Researcher: A phenylalanine sits amid the helical site on our target, a bacterial four helix bundle protein. The target sequence is: MATIEKFEDIKSWQKARDLCKSINTLTNKSEFARDWSLKDQIKRSSGSSMDNIAEGFDRNSTKEFRQYLFISKASTSEVKSQLYRALDQEYITKDEFNKAFVLATDVSKLIGGLLNYLKDKNIRKIN

The starting design, a 71-residue minibinder, is: SDEERERLRFFARVARKMLEIFDKSNRNNGKYSSETEERFKSLISEALKAVEDGDEDAAEDLLDEAADLIV

Computed backbone of the complex, before any changes:
């Protein structure tokens, strides 16, 4: 098991980055791109999912790290809801929805696992 | 101070997001006992009151205690 020295080594951050890449691709589709409001919302939510993991890790305490992880987990749930909105508007296909939704679900599960691990652990032993 | 108000607003945001996560998990699979639910919601309510009162340390400690009950 590798020792975590930097936020780039955190599995949930890596998966959230994959989610952000998927969202960026989807929001660049012509129909989706024209819905500025939903595009802005889902890019903000997916970015928040990724960035709060990194910021939380760089804090000086497990207490603060957990605070940022709850924000990240909630933001991931927002992305899942926004994917339904994009699907209902037919901006994305069912296959595109399913792929992105699995990524978001994996991010949420990995954050949940990290939160559970941190209840009694030193953050530098995460992974 | 502006830093103090920002930190208090952050704690309120954390409290609300934790409650959302708790309610979703509990609704989806009945994960938590009635006793745990009552304690968790009491801690969140107290943390939000501490934010209203400007008590950063109390708000953070209550949120940390609530964090041990979920996920």
């Amino acid at each position: 098991m590798a020792t975590i020295e930097k936020f780039e080594d955190i599995k949930s951050w890596q998966k959230a980055r994959d989610l952000c890449k998927s969202i960026n691709t989807l929001t660049n589709k012509s129909e989706f791109a024209r819905d500025w409001s939903l595009k802005d919302q889902i890019k903000r939510s997916s970015g928040s999912s990724m960035d709060n993991i990194a910021e939380g890790f760089d804090r000086n305490s497990t207490k603060e790290f957990r605070q940022y992880l709850f924000i990240s987990k909630a933001s991931t749930s927002e992305v899942k809801s926004q994917l339904y909105r994009a699907l209902d508007q037919e901006y994305i296909t069912k296959d595109e929805f399913n792929k992105a939704f699995v990524l978001a679900t994996d991010v949420s599960k990995l954050i949940g696992g990290l939160l559970n691990y941190l209840k009694d652990k030193n953050i530098r032993k995460i992974n | 101070s502006d830093e103090e108000r920002e930190r208090l607003r952050f704690f309120a945001r954390v409290a609300r997001k934790m409650l959302e996560i708790f309610d979703k998990s509990n609704r989806n699979n009945g994960k938590y006992s009635s006793e745990t639910e009552e304690r968790f919601k009491s801690l969140i309510s107290e943390a939000l009151k501490a934010v209203e009162d400007g008590d950063e340390d109390a708000a953070e400690d209550l949120l940390d205690e609530a964090a041990d009950l979920i996920v």

How does it meet that ring?

Modeller: Binder helices 1 and 3 and the chain's tail gather around it, at target Phe70. Every structure and outcome here is computed, not measured. Each mutant is built on the running best and compared with it.

Researcher: Binder Glu20, in helix 1, has no steady target contact. Would E20K hurt binding?

Modeller: Yes, it's predicted to hurt. The lysine finds no partner either, and binder Glu60 loses its hydrogen bond to target Gln67. Nothing local explains the drop.

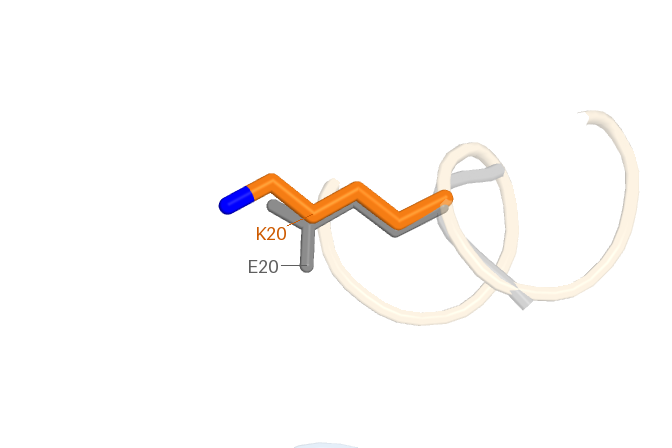
E20K, with the old side chain gray and the new one orange; target residues, blue in these close-ups, are too distant to appear here. Each close-up shows one of several predicted models, with close polar atoms joined by dashes; the discussion ignores those that don't recur across predictions.

Researcher: Binder Ala67, in helix 3, rests against target Phe70. How would you classify A67G?

Modeller: Affinity-reducing, by prediction. Glycine only grazes target Arg66 and Phe70. Removing the methyl probably uncovers part of the ring and loosens the helix.

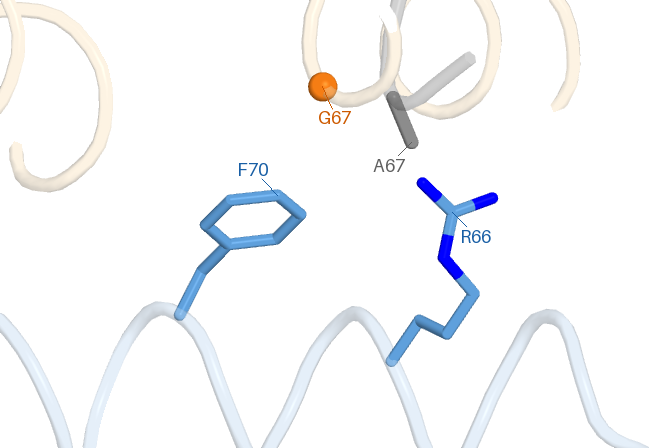
A67G beside target Arg66 and Phe70.

Researcher: Binder Lys17 lies against target Ile71 and Ala74 and pairs with Glu78. Binder Ile21 covers target Phe70 and Lys73, binder Lys24 is near target Lys80, and binder Ile70, in the tail, meets target Phe70 and Lys119. Is combining K17L, I21E, K24A and I70A harmful?

Modeller: Yes, likely very harmful. Leu17 keeps the packing without the salt bridge, and Ala24 has no partner. Glu21 bonds to target Lys73 and Ser77 but leaves Phe70, which Ala70 scarcely reaches. Exposing that ring may be the cost, though no replacement is isolated.

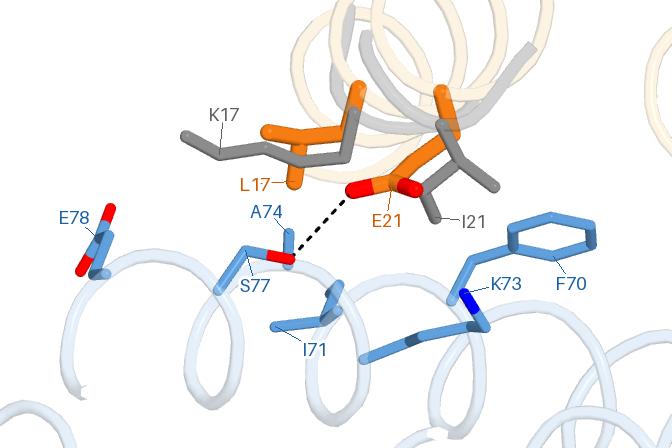
K17L and I21E with target Phe70, Ile71, Lys73, Ala74, Ser77 and Glu78.

Researcher: Binder Arg13 leans on target Ile71. How does R13P affect the favourability of binding?

Modeller: It goes down sharply in the prediction, and no reliable complex emerges. Proline lacks the backbone hydrogen a helix needs, so it probably distorts helix 1.

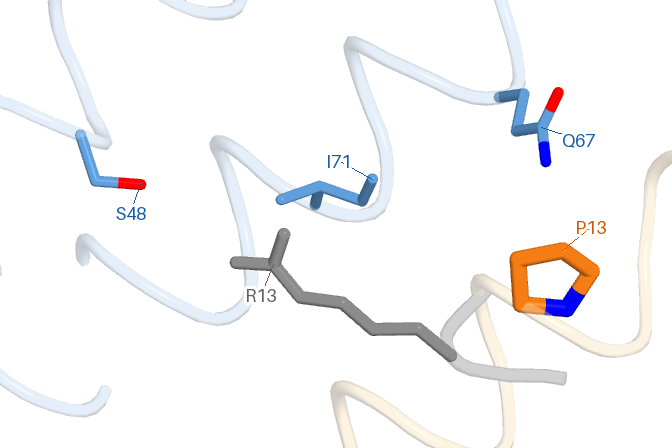
R13P near target Ser48, Gln67 and Ile71.

Researcher: Binder Ile70 touches target Phe70 and has a backbone hydrogen bond with Lys119. Does I70W improve affinity?

Modeller: No, predicted affinity drops steeply. Tryptophan reaches target Phe70 and Lys73, but the Lys119 bond goes, and binder Val71 leaves target Gly112 and Leu115. The bulky ring seems to displace the tail.

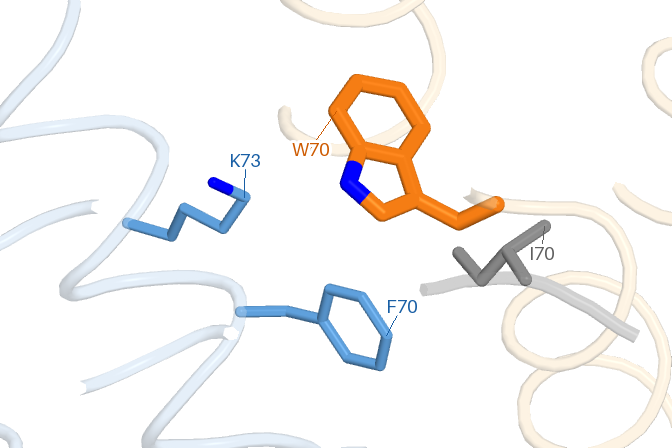
I70W with target Phe70 and Lys73.

Researcher: Binder Lys17 pairs with target Glu78. In helix 3, Glu60 contacts target Lys63 and Gln67, while binder Asp61 and Asp68 pair with target Lys63 and Arg66 respectively. True or false: K17E, E60M, D61H and D68E together outperform the running best.

Modeller: False, they should badly underperform. The binder cannot be placed with confidence. Acid facing target Glu78 and less acid around Lys63 are plausible, inseparable causes.

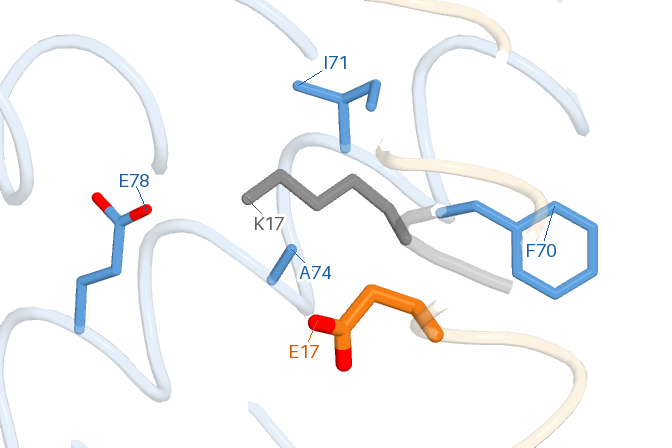
K17E near target Phe70, Ile71, Ala74 and Glu78.

Researcher: Binder Phe10, in helix 1, sits against target Gln67 and Tyr68. Would F10Y hurt?

Modeller: Yes, it's predicted to hurt greatly, leaving the binding arrangement uncertain. Tyrosine adds only a hydroxyl, so perhaps there is no room or hydrogen-bond partner for one.

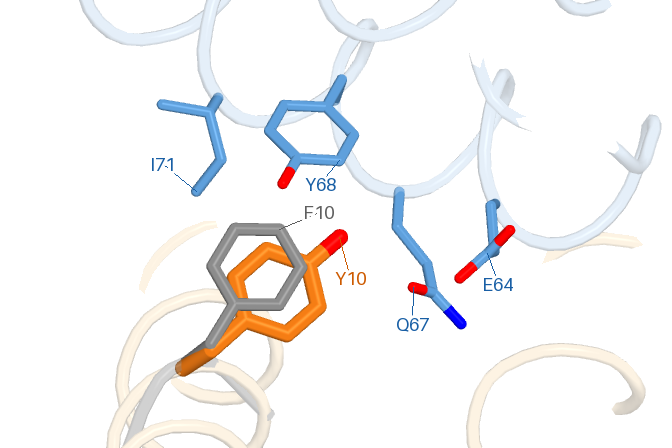
F10Y laid onto the earlier design's pose, with target Glu64, Gln67, Tyr68 and Ile71.

Researcher: Binder Glu60 lies along target Lys63 and hydrogen-bonds to Gln67. Where would you class E60G?

Modeller: As strongly affinity-reducing, computationally. Glycine hardly reaches either residue, and the tail's contacts rearrange. Glutamate probably supplies reach, a suitable charge and helix stability, all of which glycine lacks.

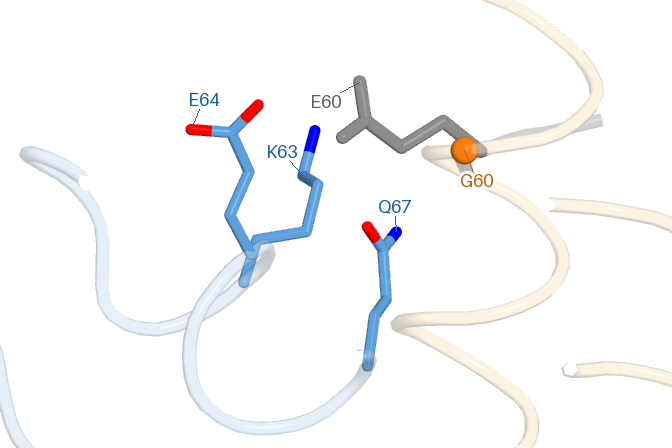
E60G with target Lys63, Glu64 and Gln67.

Researcher: Binder Met18 and Ile70 both touch target Phe70, binder Glu60 holds target Gln67, and binder Ser25 has no lasting contact. Is the set M18R, S25A, E60N and I70L harmful?

Modeller: Yes, likely severely so, with no trustworthy docking. Putting a charge beside the target's ring and shortening binder residue 60 are both suspects, but the blame cannot be assigned.

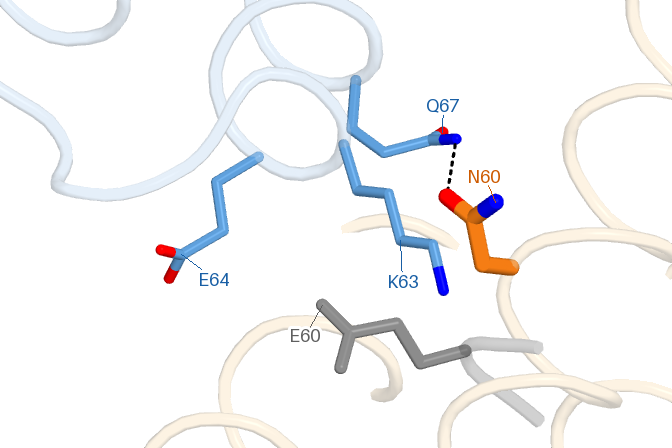
E60N near target Lys63, Glu64 and Gln67.

Researcher: Binder Lys17 has its salt bridge to target Glu78 and lies over Ile71 and Ala74. What does K17A do to the favourability of binding?

Modeller: It goes up in the prediction, making this the running best. Despite losing the salt bridge, Ala17 nestles against target Phe70 and Ile71, and binder Phe10 also reaches target Ile71. A small side chain probably lets helix 1 settle more snugly.

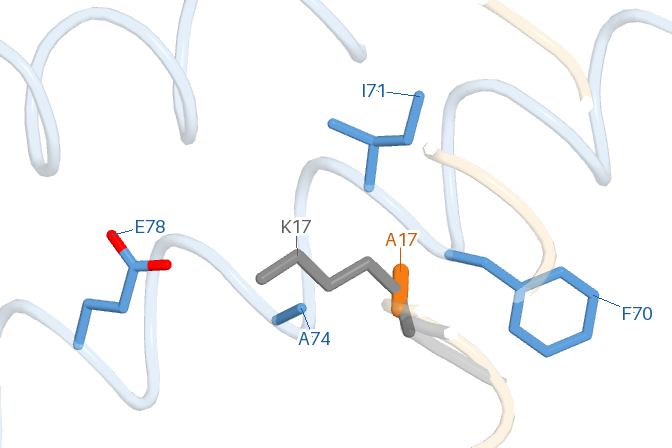
K17A with target Phe70, Ile71, Ala74 and Glu78.

Researcher: Binder Phe11 grazes target Gln67, binder Arg13 meets target Ile71, and binder Val14 touches both. Binder Asp61 now only brushes target Lys63. Do F11V, R13S, V14L and D61L improve affinity?

Modeller: No, modelled affinity falls a long way. Leu14 adds target Phe70, but Ser13 nearly loses Ile71, and Val11 and Leu61 have no steady partners. Binder Glu60 lets go, and binder Asp64 switches its salt bridge from target Arg66 to Lys63. Those combined losses may outweigh the added packing.

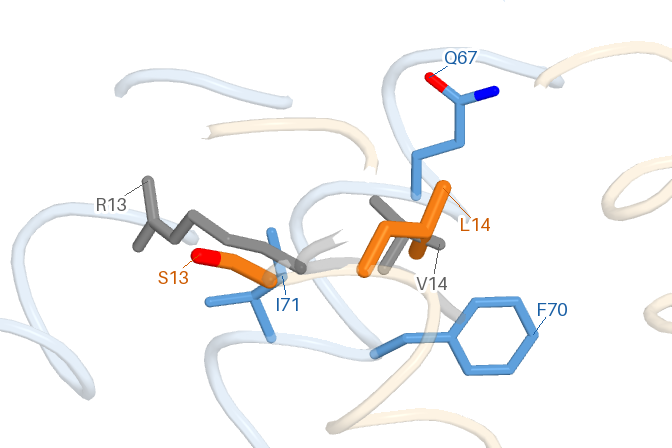
V14L and R13S with target Gln67, Phe70 and Ile71.

Researcher: Binder Glu20 now lies near the like-charged target Glu78. True or false: E20K outperforms the running best.

Modeller: False, the two are predicted to roughly tie, so it isn't kept. Lys20 now pairs with target Glu78. Removing Lys17 may have freed that partner, which could explain why this replacement is no longer costly, but the new bridge brings no clear gain.

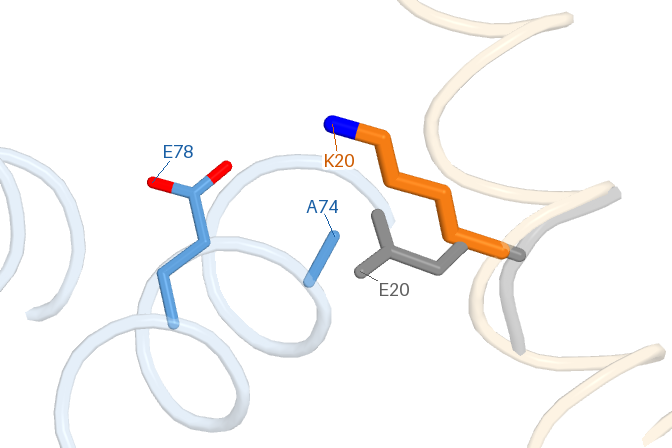
E20K with target Ala74 and Glu78.

Researcher: Binder Phe11, Lys24 and Asp61 skim target Gln67, Ser77 and Lys63 respectively. Binder Val71 sits on target Gly112, Leu115 and Asn116. Would F11W, K24E, D61E and V71G hurt?

Modeller: Yes, they're expected to hurt considerably. Trp11 presses on target Gln67 and Glu24 hydrogen-bonds to target Ser77, but Glu61 has no partner, Gly71 makes only glancing contact, and binder Glu60 loses its hydrogen bond. An unanchored tail is one possible cause.

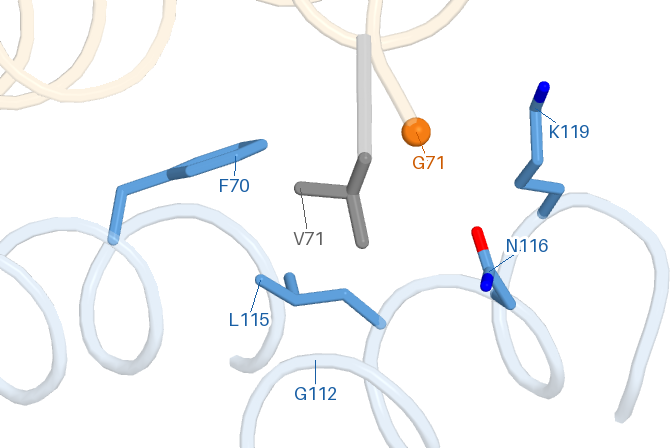
V71G with target Phe70, Gly112, Leu115, Asn116 and Lys119.

Researcher: Binder Glu20 still faces target Glu78, and binder Ile21 covers target Phe70 and Lys73. Binder Asn28 and helix 2's Phe40 have no steady target contacts. Classify E20K, I21V, N28E and F40V together.

Modeller: Affinity-enhancing, by prediction, and all four pass into the running best. Lys20 pairs with target Glu78, Val21 retains the isoleucine's contacts, and both touch target Ala74. Glu28 and Val40 stay out of contact. Since E20K alone tied, the others presumably contribute, perhaps through a closer fit around valine.

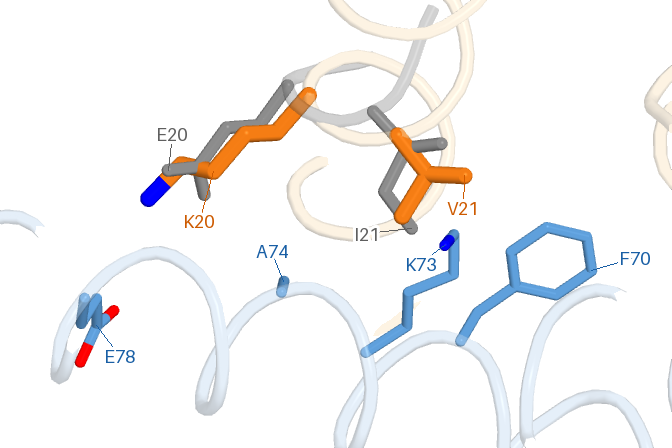
I21V and E20K with target Phe70, Lys73, Ala74 and Glu78.

Researcher: Binder Met18 and Ile70 flank target Phe70, binder Lys20 meets target Ala74 and Glu78, and binder Asp61 brushes target Lys63. Are M18F, K20R, D61V and I70V harmful together?

Modeller: Yes, likely very harmful, and the model finds no dependable placement. A rigid ring replacing flexible methionine might crowd target Phe70, though the other replacements could matter too.

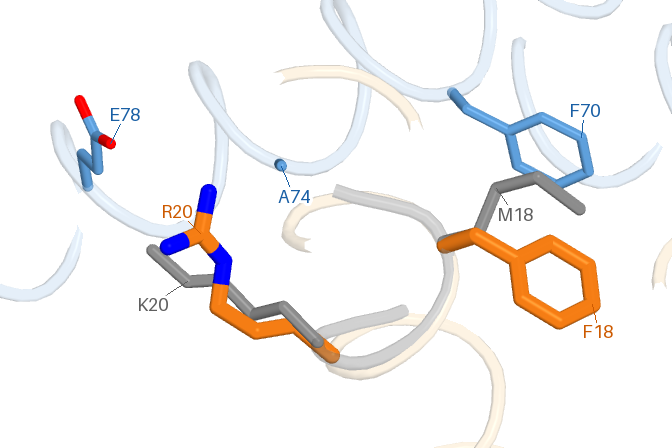
K20R and M18F near target Phe70, Ala74 and Glu78.

Researcher: Binder Val21 contacts target Phe70, Lys73 and Ala74. How does V21D change the favourability of binding?

Modeller: It's computed to go down. Asp21 forms a salt bridge with target Lys73 but abandons Phe70 and Ala74, and binder Lys20 loses its contacts. As with glutamate here, an ion pair seems a poor trade for nonpolar packing.

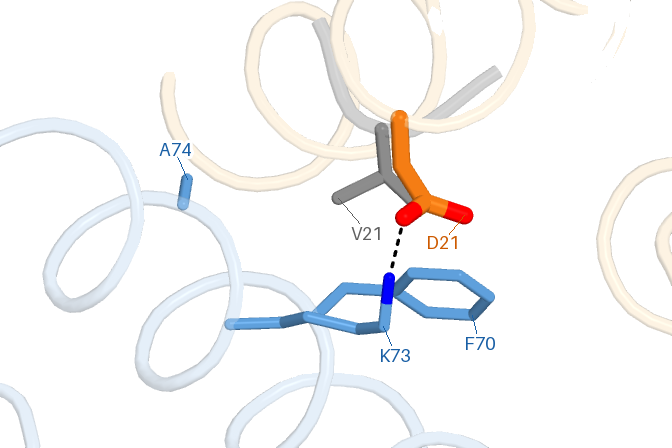
V21D with target Phe70, Lys73 and Ala74.

Researcher: Binder Asp64, in helix 3, touches target Lys63 and holds Arg66 by a salt bridge and a backbone hydrogen bond. Does D64Y improve affinity?

Modeller: No, predicted affinity drops heavily. Tyrosine contacts target Arg66, Phe70, Leu115 and Lys119, but the salt bridge goes, the binder shifts, and its Glu60 comes away. The new contacts apparently cannot repay that disruption.

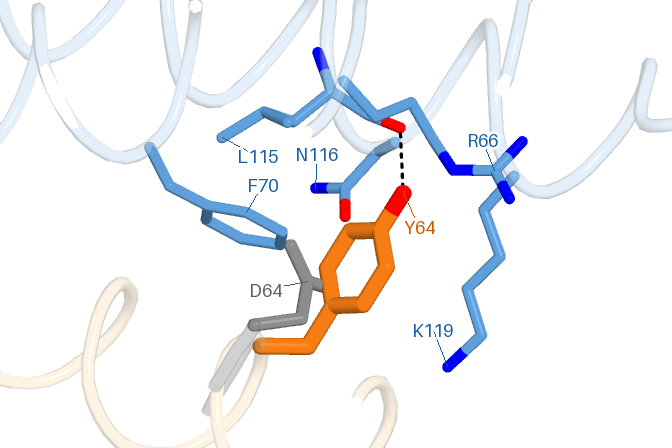
D64Y, with the old binder laid onto the new pose, near target Arg66, Phe70, Leu115, Asn116 and Lys119.

Researcher: Binder Arg13 touches target Ile71, binder Met18 and Ala67 touch target Phe70, and binder Asp68 bonds to target Arg66 and Lys119. True or false: R13K, M18F, A67N and D68W outperform the running best.

Modeller: False, they're predicted to fall far short, without a credible complex. Crowding target Phe70 and removing an acid from beside Arg66 could both contribute.

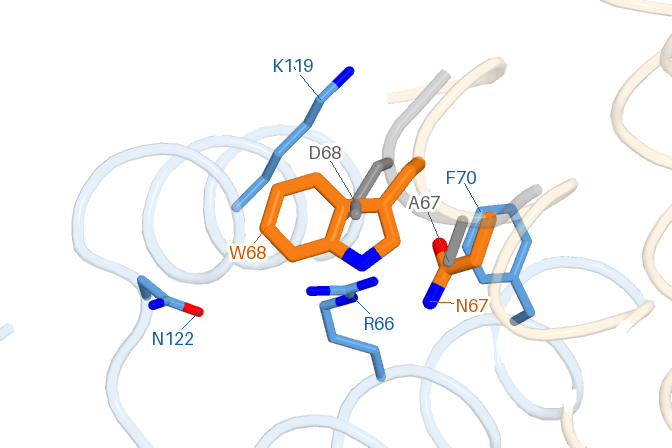
D68W and A67N near target Arg66, Phe70, Lys119 and Asn122.

Researcher: Which design is best overall?

Modeller: The one carrying K17A, E20K, I21V, N28E and F40V. Its modelled interface is confident, and its predicted binding far exceeds the start's. Its sequence is: SDEERERLRFFARVARAMLKVFDKSNRENGKYSSETEERVKSLISEALKAVEDGDEDAAEDLLDEAADLIV

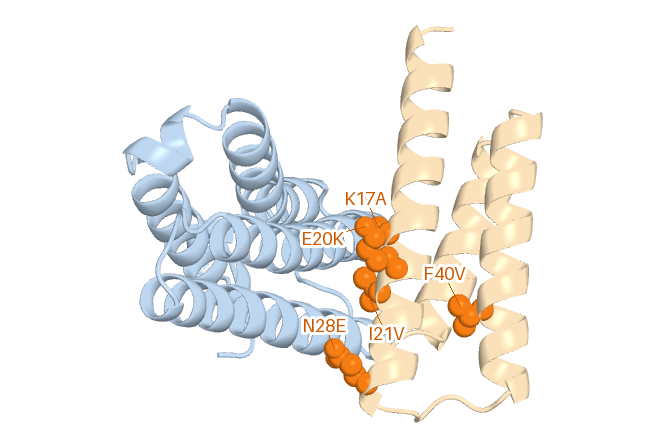
The final complex, with the target pale blue, the binder pale orange and side chains differing from the start as orange spheres.

Researcher: What does this target want from a binder?

Modeller: The predictions favor a close nonpolar fit around target Phe70 and Ile71. On the binder, that means alanine at 17 and 67 and a branched aliphatic residue at 21, with Val14, Met18 and Ile70 completing the cover. Binder Phe10 lies against target Gln67, Tyr68 and Ile71, Arg13 keeps helix 1 on that isoleucine, and Val71 seats the tail by target Asn116 and Lys119.

At the edges, they favor acids at binder 60, 64 and 68, facing target Lys63, Gln67 and Arg66. Lysine at binder 20 suits target Glu78, though it features in a predicted gain only alongside other replacements.

They argue against proline or glycine at the helical contacts tried, a hydroxyl on binder Phe10, large aromatics at binder 64 or 70, and acid at binder 21. An added salt bridge is a poor bargain here if it costs the nonpolar fit.